# Nanobody variants against the GTE4 bromodomain

A site that mixes hydrophobic side chains with acidic residues and exposed backbone asks a binder to cover nonpolar surface without stranding polar groups. The bromodomain of transcription factor GTE4, from Arabidopsis thaliana, posed this problem for a 117-residue nanobody. All structures and changes in binding described here were predicted, not measured.

Target sequence: GAGTKVFKNCSALLERLMKHKHGWVFNAPVDVKGLGLLDYYTIIEHPMDLGTIKSALMKNLYKSPREFAEDVRLTFHNAMTYNPEGQDVHLMAVTLLQIFEERWAVI

Starting nanobody: QLQLVESGGGLVQAGGSMRLSCAASGFSIIIAMGWHRQAPGKQRELVAKIGARSTIYDDSVKGRFTISRDNTKNTVYLQMNSLKVEDTAVYYCAAGYLTPGSTGEYWGQGTQVTVSS

The predicted pose of the binder on its target:
Amino acid sequence: GAGTKVFKNCSALLERLMKHKHGWVFNAPVDVKGLGLLDYYTIIEHPMDLGTIKSALMKNLYKSPREFAEDVRLTFHNAMTYNPEGQDVHLMAVTLLQIFEERWAVI
Amino acid sequence: QLQLVESGGGLVQAGGSMRLSCAASGFSIIIAMGWHRQAPGKQRELVAKIGARSTIYDDSVKGRFTISRDNTKNTVYLQMNSLKVEDTAVYYCAAGYLTPGSTGEYWGQGTQVTVSS
Repeated sequence: GAGTKVFKNCSALLERLMKHKHGWVFNAPVDVKGLGLLDYYTIIEHPMDLGTIKSALMKNLYKSPREFAEDVRLTFHNAMTYNPEGQDVHLMAVTLLQIFEERWAVI
Repeated sequence: QLQLVESGGGLVQAGGSMRLSCAASGFSIIIAMGWHRQAPGKQRELVAKIGARSTIYDDSVKGRFTISRDNTKNTVYLQMNSLKVEDTAVYYCAAGYLTPGSTGEYWGQGTQVTVSS
């Protein structure tokens, strides 16, 4: 049905983001302990990543496509919040968010 | 080749000052840099960490030590003032880094700081 087609489009868009040359930064949860990021959880209230979103899609945990889009946006906004403008990860997040919004507008 | 090159350590009198430097090279993306120390017979402990937006200090050094970073040189500094004999330790630079397929914390070889009374 229409709901299944929309979620197939969500999955396809997500896969495109994950396969992008910058996707590797965002495809798994931030390894806060392994990176020694002592301030991450004081700055970022709700961690999110593309791998977690993929798992949620596969498990049918999203009630609507809007919830999926909110998690994608959260992923990239967290990176922009934690990493100031001019840093590599911030710019990578801007790039991927722009790709997402352009493609999301026609879904 | 990943490298962290520490400098600035040595012998100093109590009440004195010392500045440590650590230059990073060969890293793709460095998110955070910092200093840890290990006194004889003790576990390595955090001294100061500078992340993307904030700094964190161990309570024992607040007000006496200042961490700073020059992102154009990938270099982190530790200005140590009002030094105490208890600050005697090997000081290690650490960098939280990202590369495709690998993330982690890379450690320098350490530099000795000895505070004499």

Numbering is sequential along each chain, not by an antibody scheme. Mutations are always in the nanobody, and their contact partners are in the target.

## I29->L

I29 in CDR1, which lay against target W24, D88, V89 and M92, became leucine. The modelled interaction got weaker. The variant could not be placed reliably, so a need for isoleucine's particular branching was only an inference.

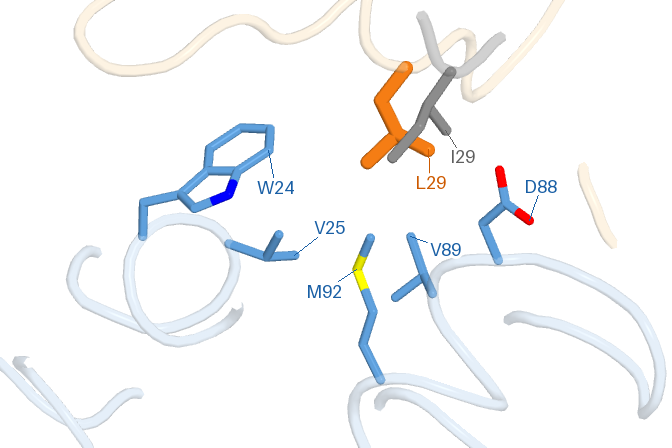
I29->L near target W24, D88, V89 and M92, with the old side chain gray, the new one orange and target residues blue. The close-ups each come from a single predicted structure, whose polar contacts are dashed; only those that persist from model to model count as bonds in the text.

## I31->K

Lysine replaced I31, a CDR1 residue touching target L35 and L37. The predicted effect was strongly negative. No dependable complex emerged; a charge was probably costly beside these leucines.

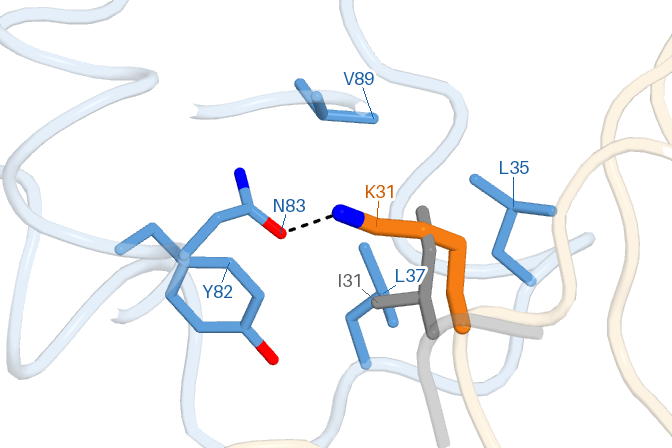
I31->K near target L35 and L37.

## I56->E

In CDR2, I56 rested on target L38 and was changed to glutamate. This was predicted to be very harmful. The binding mode was uncertain, but a carboxylate would plausibly suit neither L38 nor the acidic D39 beside it.

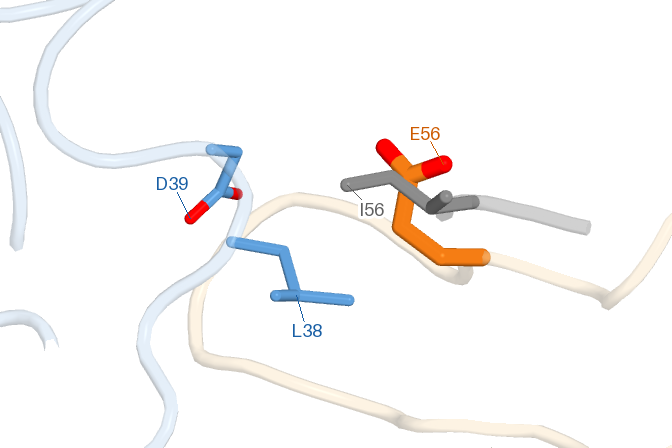
I56->E near target L38 and D39.

## Y97->L

Y97 in CDR3, which only grazed target L35, became leucine. The variant was less likely to bind, by the model. Leucine remained peripheral, while nanobody framework residue L46 lost contact with target L38, suggesting an indirect effect.

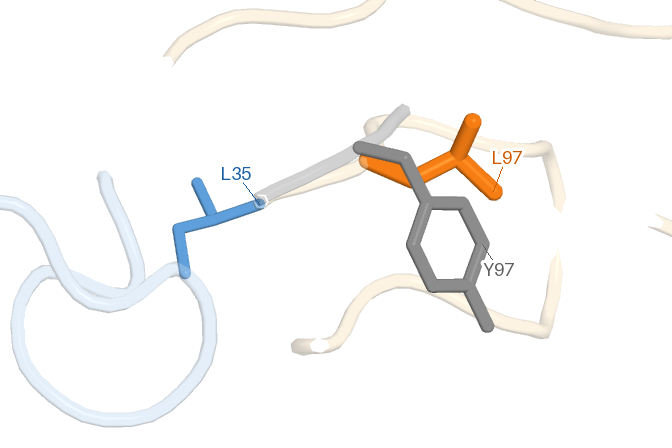
Y97->L beside target L35.

## I29->L + I56->E

This pair altered both I29, against target W24, D88, V89 and M92, and I56, against L38. The modelled interaction got much weaker. No reliable arrangement was found, and the loss agreed with each mutation's separate result.

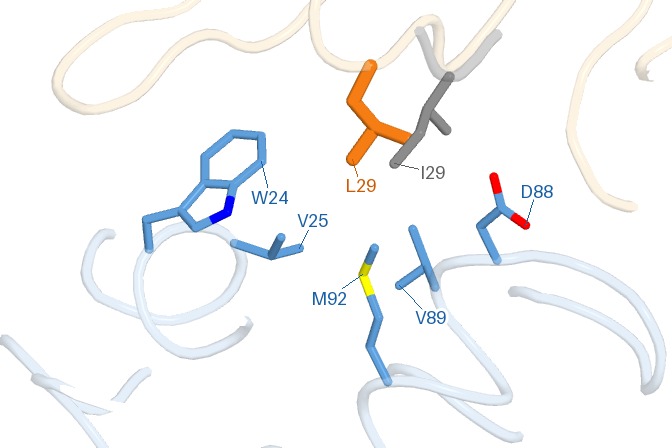
I29->L near target W24, D88, V89 and M92.

## A52->F + E105->L

A52 in CDR2 touched target Y82, and E105 in CDR3 formed a backbone-to-backbone hydrogen bond with target G34. Replacing them with phenylalanine and leucine was predicted to be helpful, and both were carried forward. F52 lay against target N83, P84 and Q87, while L105 kept the backbone bond. The ring's broader coverage was the likelier cause, although this variant did not separate the mutations.

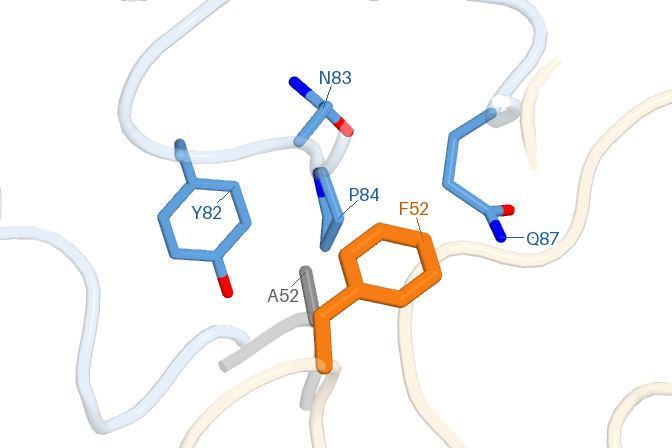
A52->F near target Y82, N83, P84 and Q87.

## I29->H

Histidine took the place of I29 among target W24, D88, V89 and M92. By the model, binding became far less likely. H29 gained a hydrogen bond to D88 but lost V89; the polar bond apparently could not repay the loss of a close aliphatic fit.

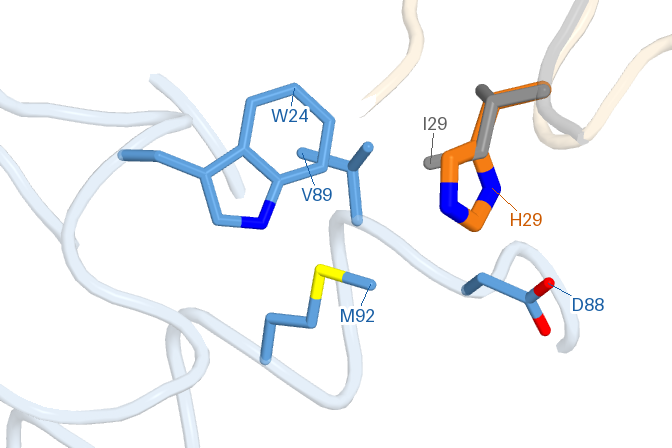
I29->H among target W24, D88, V89 and M92.

## I31->V

I31, now resting on target L37, was shortened to valine. The predicted effect was slightly positive, making this the best design so far. V31 retained L37, and nanobody F52 additionally reached target Y82. The smaller hydrophobic residue may have eased the fit.

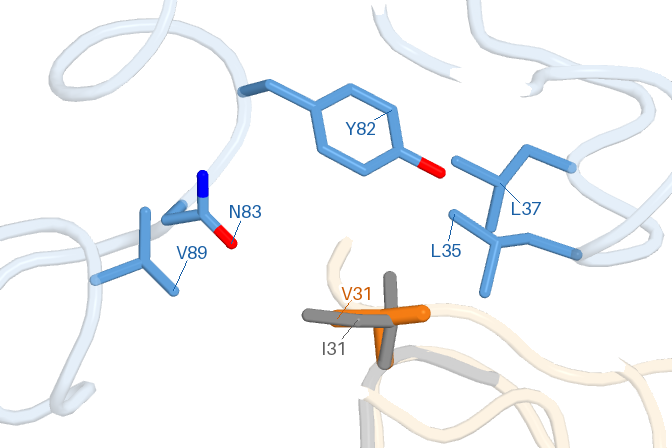
I31->V near target L35, L37 and Y82.

## I29->L + F52->A

Leucine replaced I29 at the patch around target W24, and alanine replaced F52, which covered Y82, N83, P84 and Q87. The pair was predicted to be very harmful. Its placement was unreliable, possibly because both patches were disturbed at once.

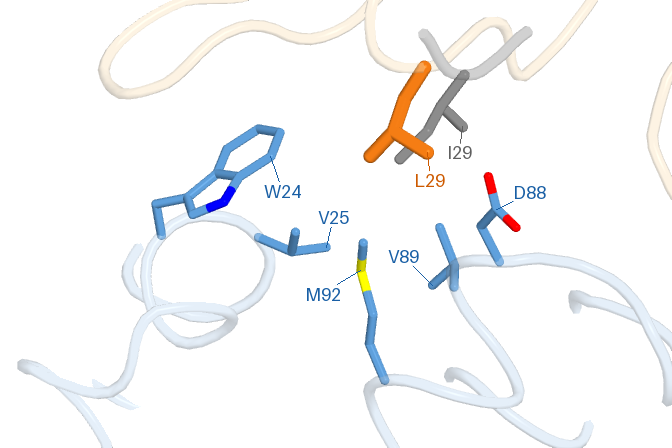
I29->L near target W24, V89 and M92.

## F52->S + G104->D

Serine replaced the F52 ring on target Y82, N83, P84 and Q87, while aspartate replaced CDR3's G104, which skirted G34 and L35. The modelled interaction weakened greatly, leaving no trustworthy structure. Lost ring contacts, added charge or reduced loop flexibility could each have contributed.

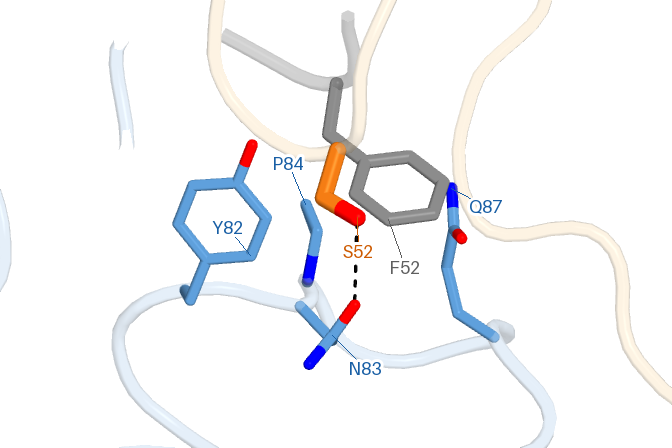
F52->S near target Y82, N83, P84 and Q87.

## F52->A + L98->W

F52, on the patch around target P84, became alanine, and L98 in CDR3, against target W24 and L35, became tryptophan. The predicted effect was strongly negative. With the geometry uncertain, crowding by tryptophan could not be distinguished from loss of the phenyl ring.

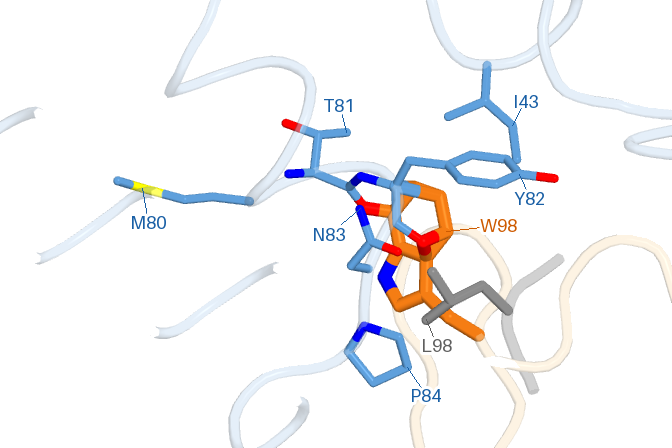
L98->W, with the old binder laid onto the new pose, near target I43, M80, Y82 and P84.

## G96->T

G96 in CDR3, at the fringe of target L35, became threonine. The variant was much less likely to bind, by the model. It had no well-defined placement; perhaps a branched side chain distorted the loop.

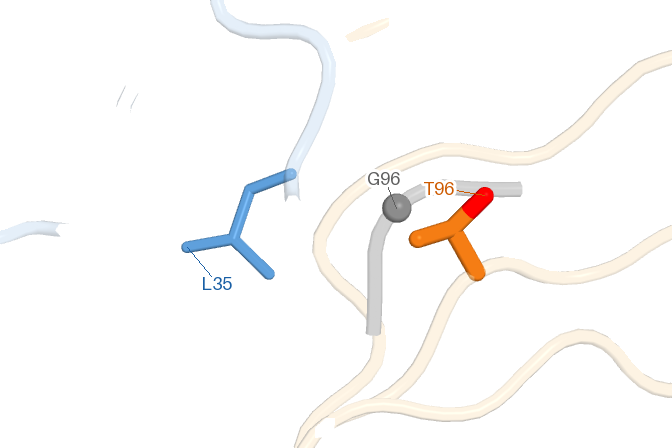
G96->T beside target L35.

## K49->H

K49 in CDR2 hydrogen-bonded to the backbone of target G36 and leaned on G36 and L38. With histidine there, the modelled interaction got stronger, and the mutation was retained. H49 kept the bond and the L38 contact. Nanobody L46 now met target L38 and I56 met target D39, although F52 left Y82. The compact ring may have let its neighbours settle closer.

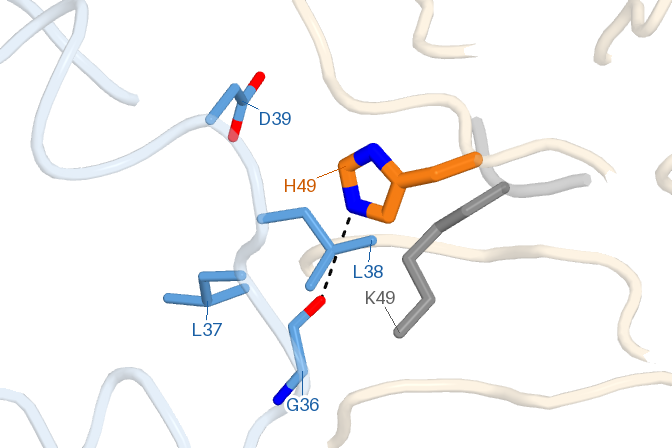
K49->H near target G36, L38 and D39.

## P100->E + L105->E

Glutamates replaced two CDR3 residues: P100, against target W24, and L105, bonded to the G34 backbone. Together they were predicted to be harmless but no improvement, and were not kept. Both contacts persisted, as was reasonable at position 105, where the bond needed no side chain.

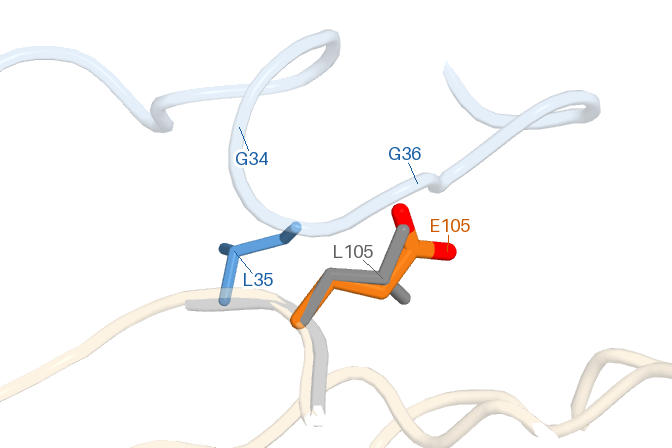
L105->E near target G34, L35 and G36.

## T99->L + P100->L

In CDR3, T99 brushed target W24 and P100 rested on it; both became leucine. The predicted effect was slightly negative. Contact with W24 was similar, while nanobody R53 gained a bond to the target M80 backbone and H49 lost its bond to G36. That exchange may have been unfavorable.

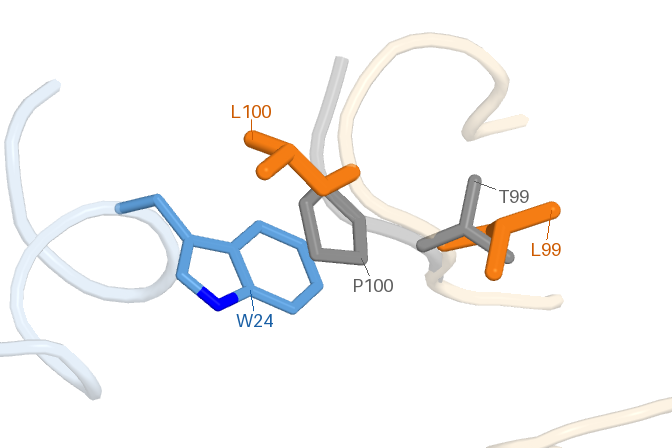
T99->L + P100->L beside target W24.

## H49->K + F52->A

H49, contacting target G36 and L38, and F52, covering N83, P84 and Q87, reverted to their starting residues. The modelled interaction got much weaker. K49 kept only the G36 bond, and A52 touched Y82. In CDR1, I29 lost target D88 and V89, and V31 traded L37 for L35. The drop exceeded the earlier gain from histidine, suggesting that F52 helped seat the wider interface.

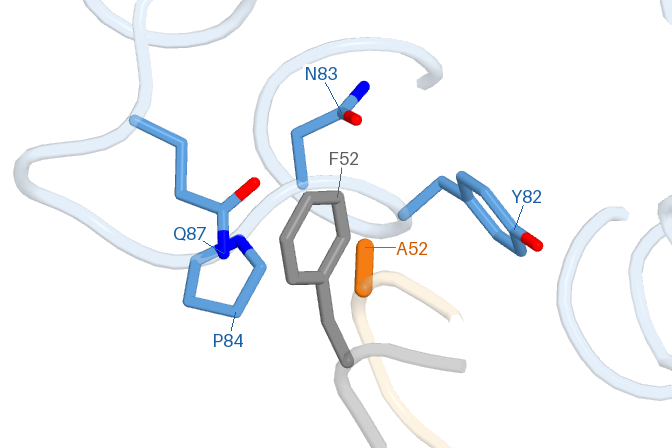
F52->A near target Y82, N83, P84 and Q87.

## H49->K + L105->E

Lysine replaced H49 at target G36 and L38, and glutamate replaced L105 at G34. Predicted binding was essentially unchanged, and the best design so far stood. These contacts survived, although nanobody I56 lost target D39. Glutamate may have offset the loss of histidine, but the contacts did not show how.

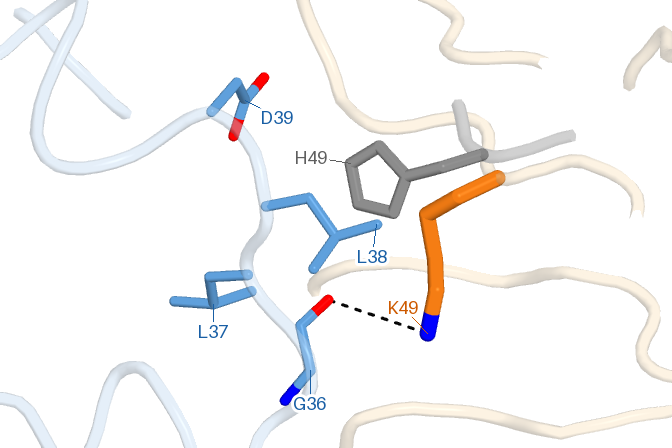
H49->K near target G36, L38 and D39.

## G96->F

Phenylalanine was placed at G96, which scarcely reached target L35. This was predicted to be harmful. The ring gained contacts with L35 and G36, but nanobody L46 lost target L38, R53 lost P84, and S54 lost its hydrogen bond to D39. As with threonine, added bulk probably disturbed the fit.

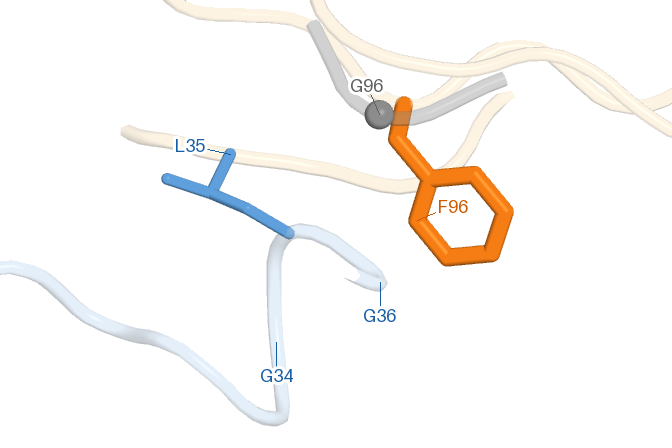
G96->F near target G34, L35 and G36.

## H49->K + P100->E

H49, at target G36 and L38, became lysine, while P100, on W24, became glutamate. Binding was less likely, by the model. Local contacts remained, but nanobody L46 lost target L38 and I56 lost D39. These contacts had arrived with histidine, so its removal may explain the decline.

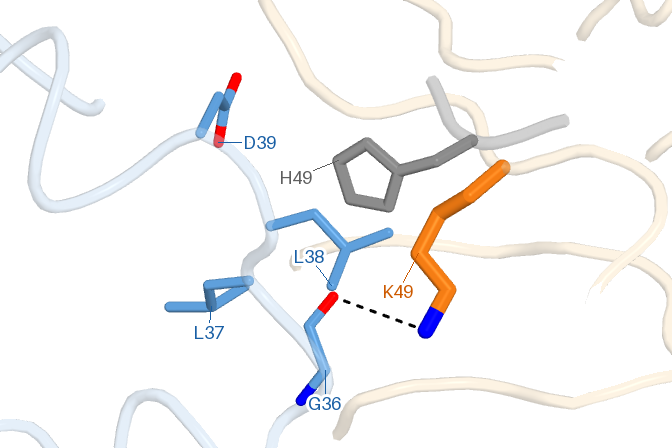
H49->K beside target G36, L37 and L38.

## The final design and what the target wants

The best design overall carried I31->V + K49->H + A52->F + E105->L. Its interface was confidently modelled, and its predicted interaction was far stronger than that of the start.

Final nanobody: QLQLVESGGGLVQAGGSMRLSCAASGFSIIVAMGWHRQAPGKQRELVAHIGFRSTIYDDSVKGRFTISRDNTKNTVYLQMNSLKVEDTAVYYCAAGYLTPGSTGLYWGQGTQVTVSS

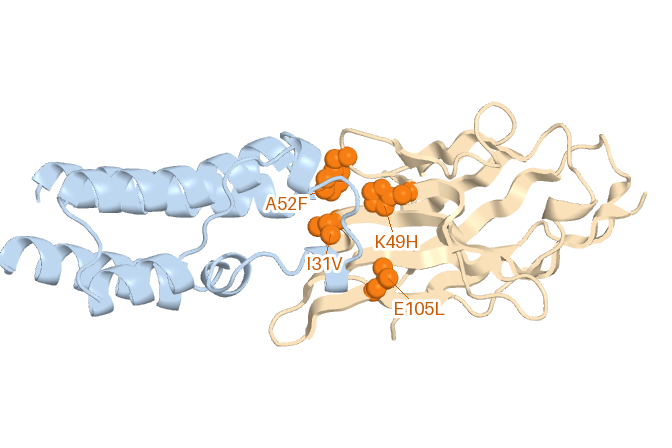
The final complex, with the target pale blue, the binder pale orange and side chains differing from the start as orange spheres.

The predictions favored closely fitted hydrophobic side chains on the binder: isoleucine at 29 against target W24, D88, V89 and M92, valine at 31 against L37, and phenylalanine at 52 over N83, P84 and Q87. Binder L46 and I56 covered target L38, and L98 spanned W24 and L35, although L46 and L98 were never tested alone.

Polar contacts ran mostly to the target backbone. Histidine was favored at binder position 49, bonding to G36, while position 105 bonded to G34 with either leucine or glutamate. The unmutated binder residues R53 and S54 bonded to the T81 backbone and to D39, respectively.

The predictions argued against leucine or histidine at 29, lysine at 31, glutamate at 56, added bulk at 96 and, in combined mutations, small residues at 52. A new hydrogen bond or a larger side chain did not ensure better predicted binding when existing contacts were lost.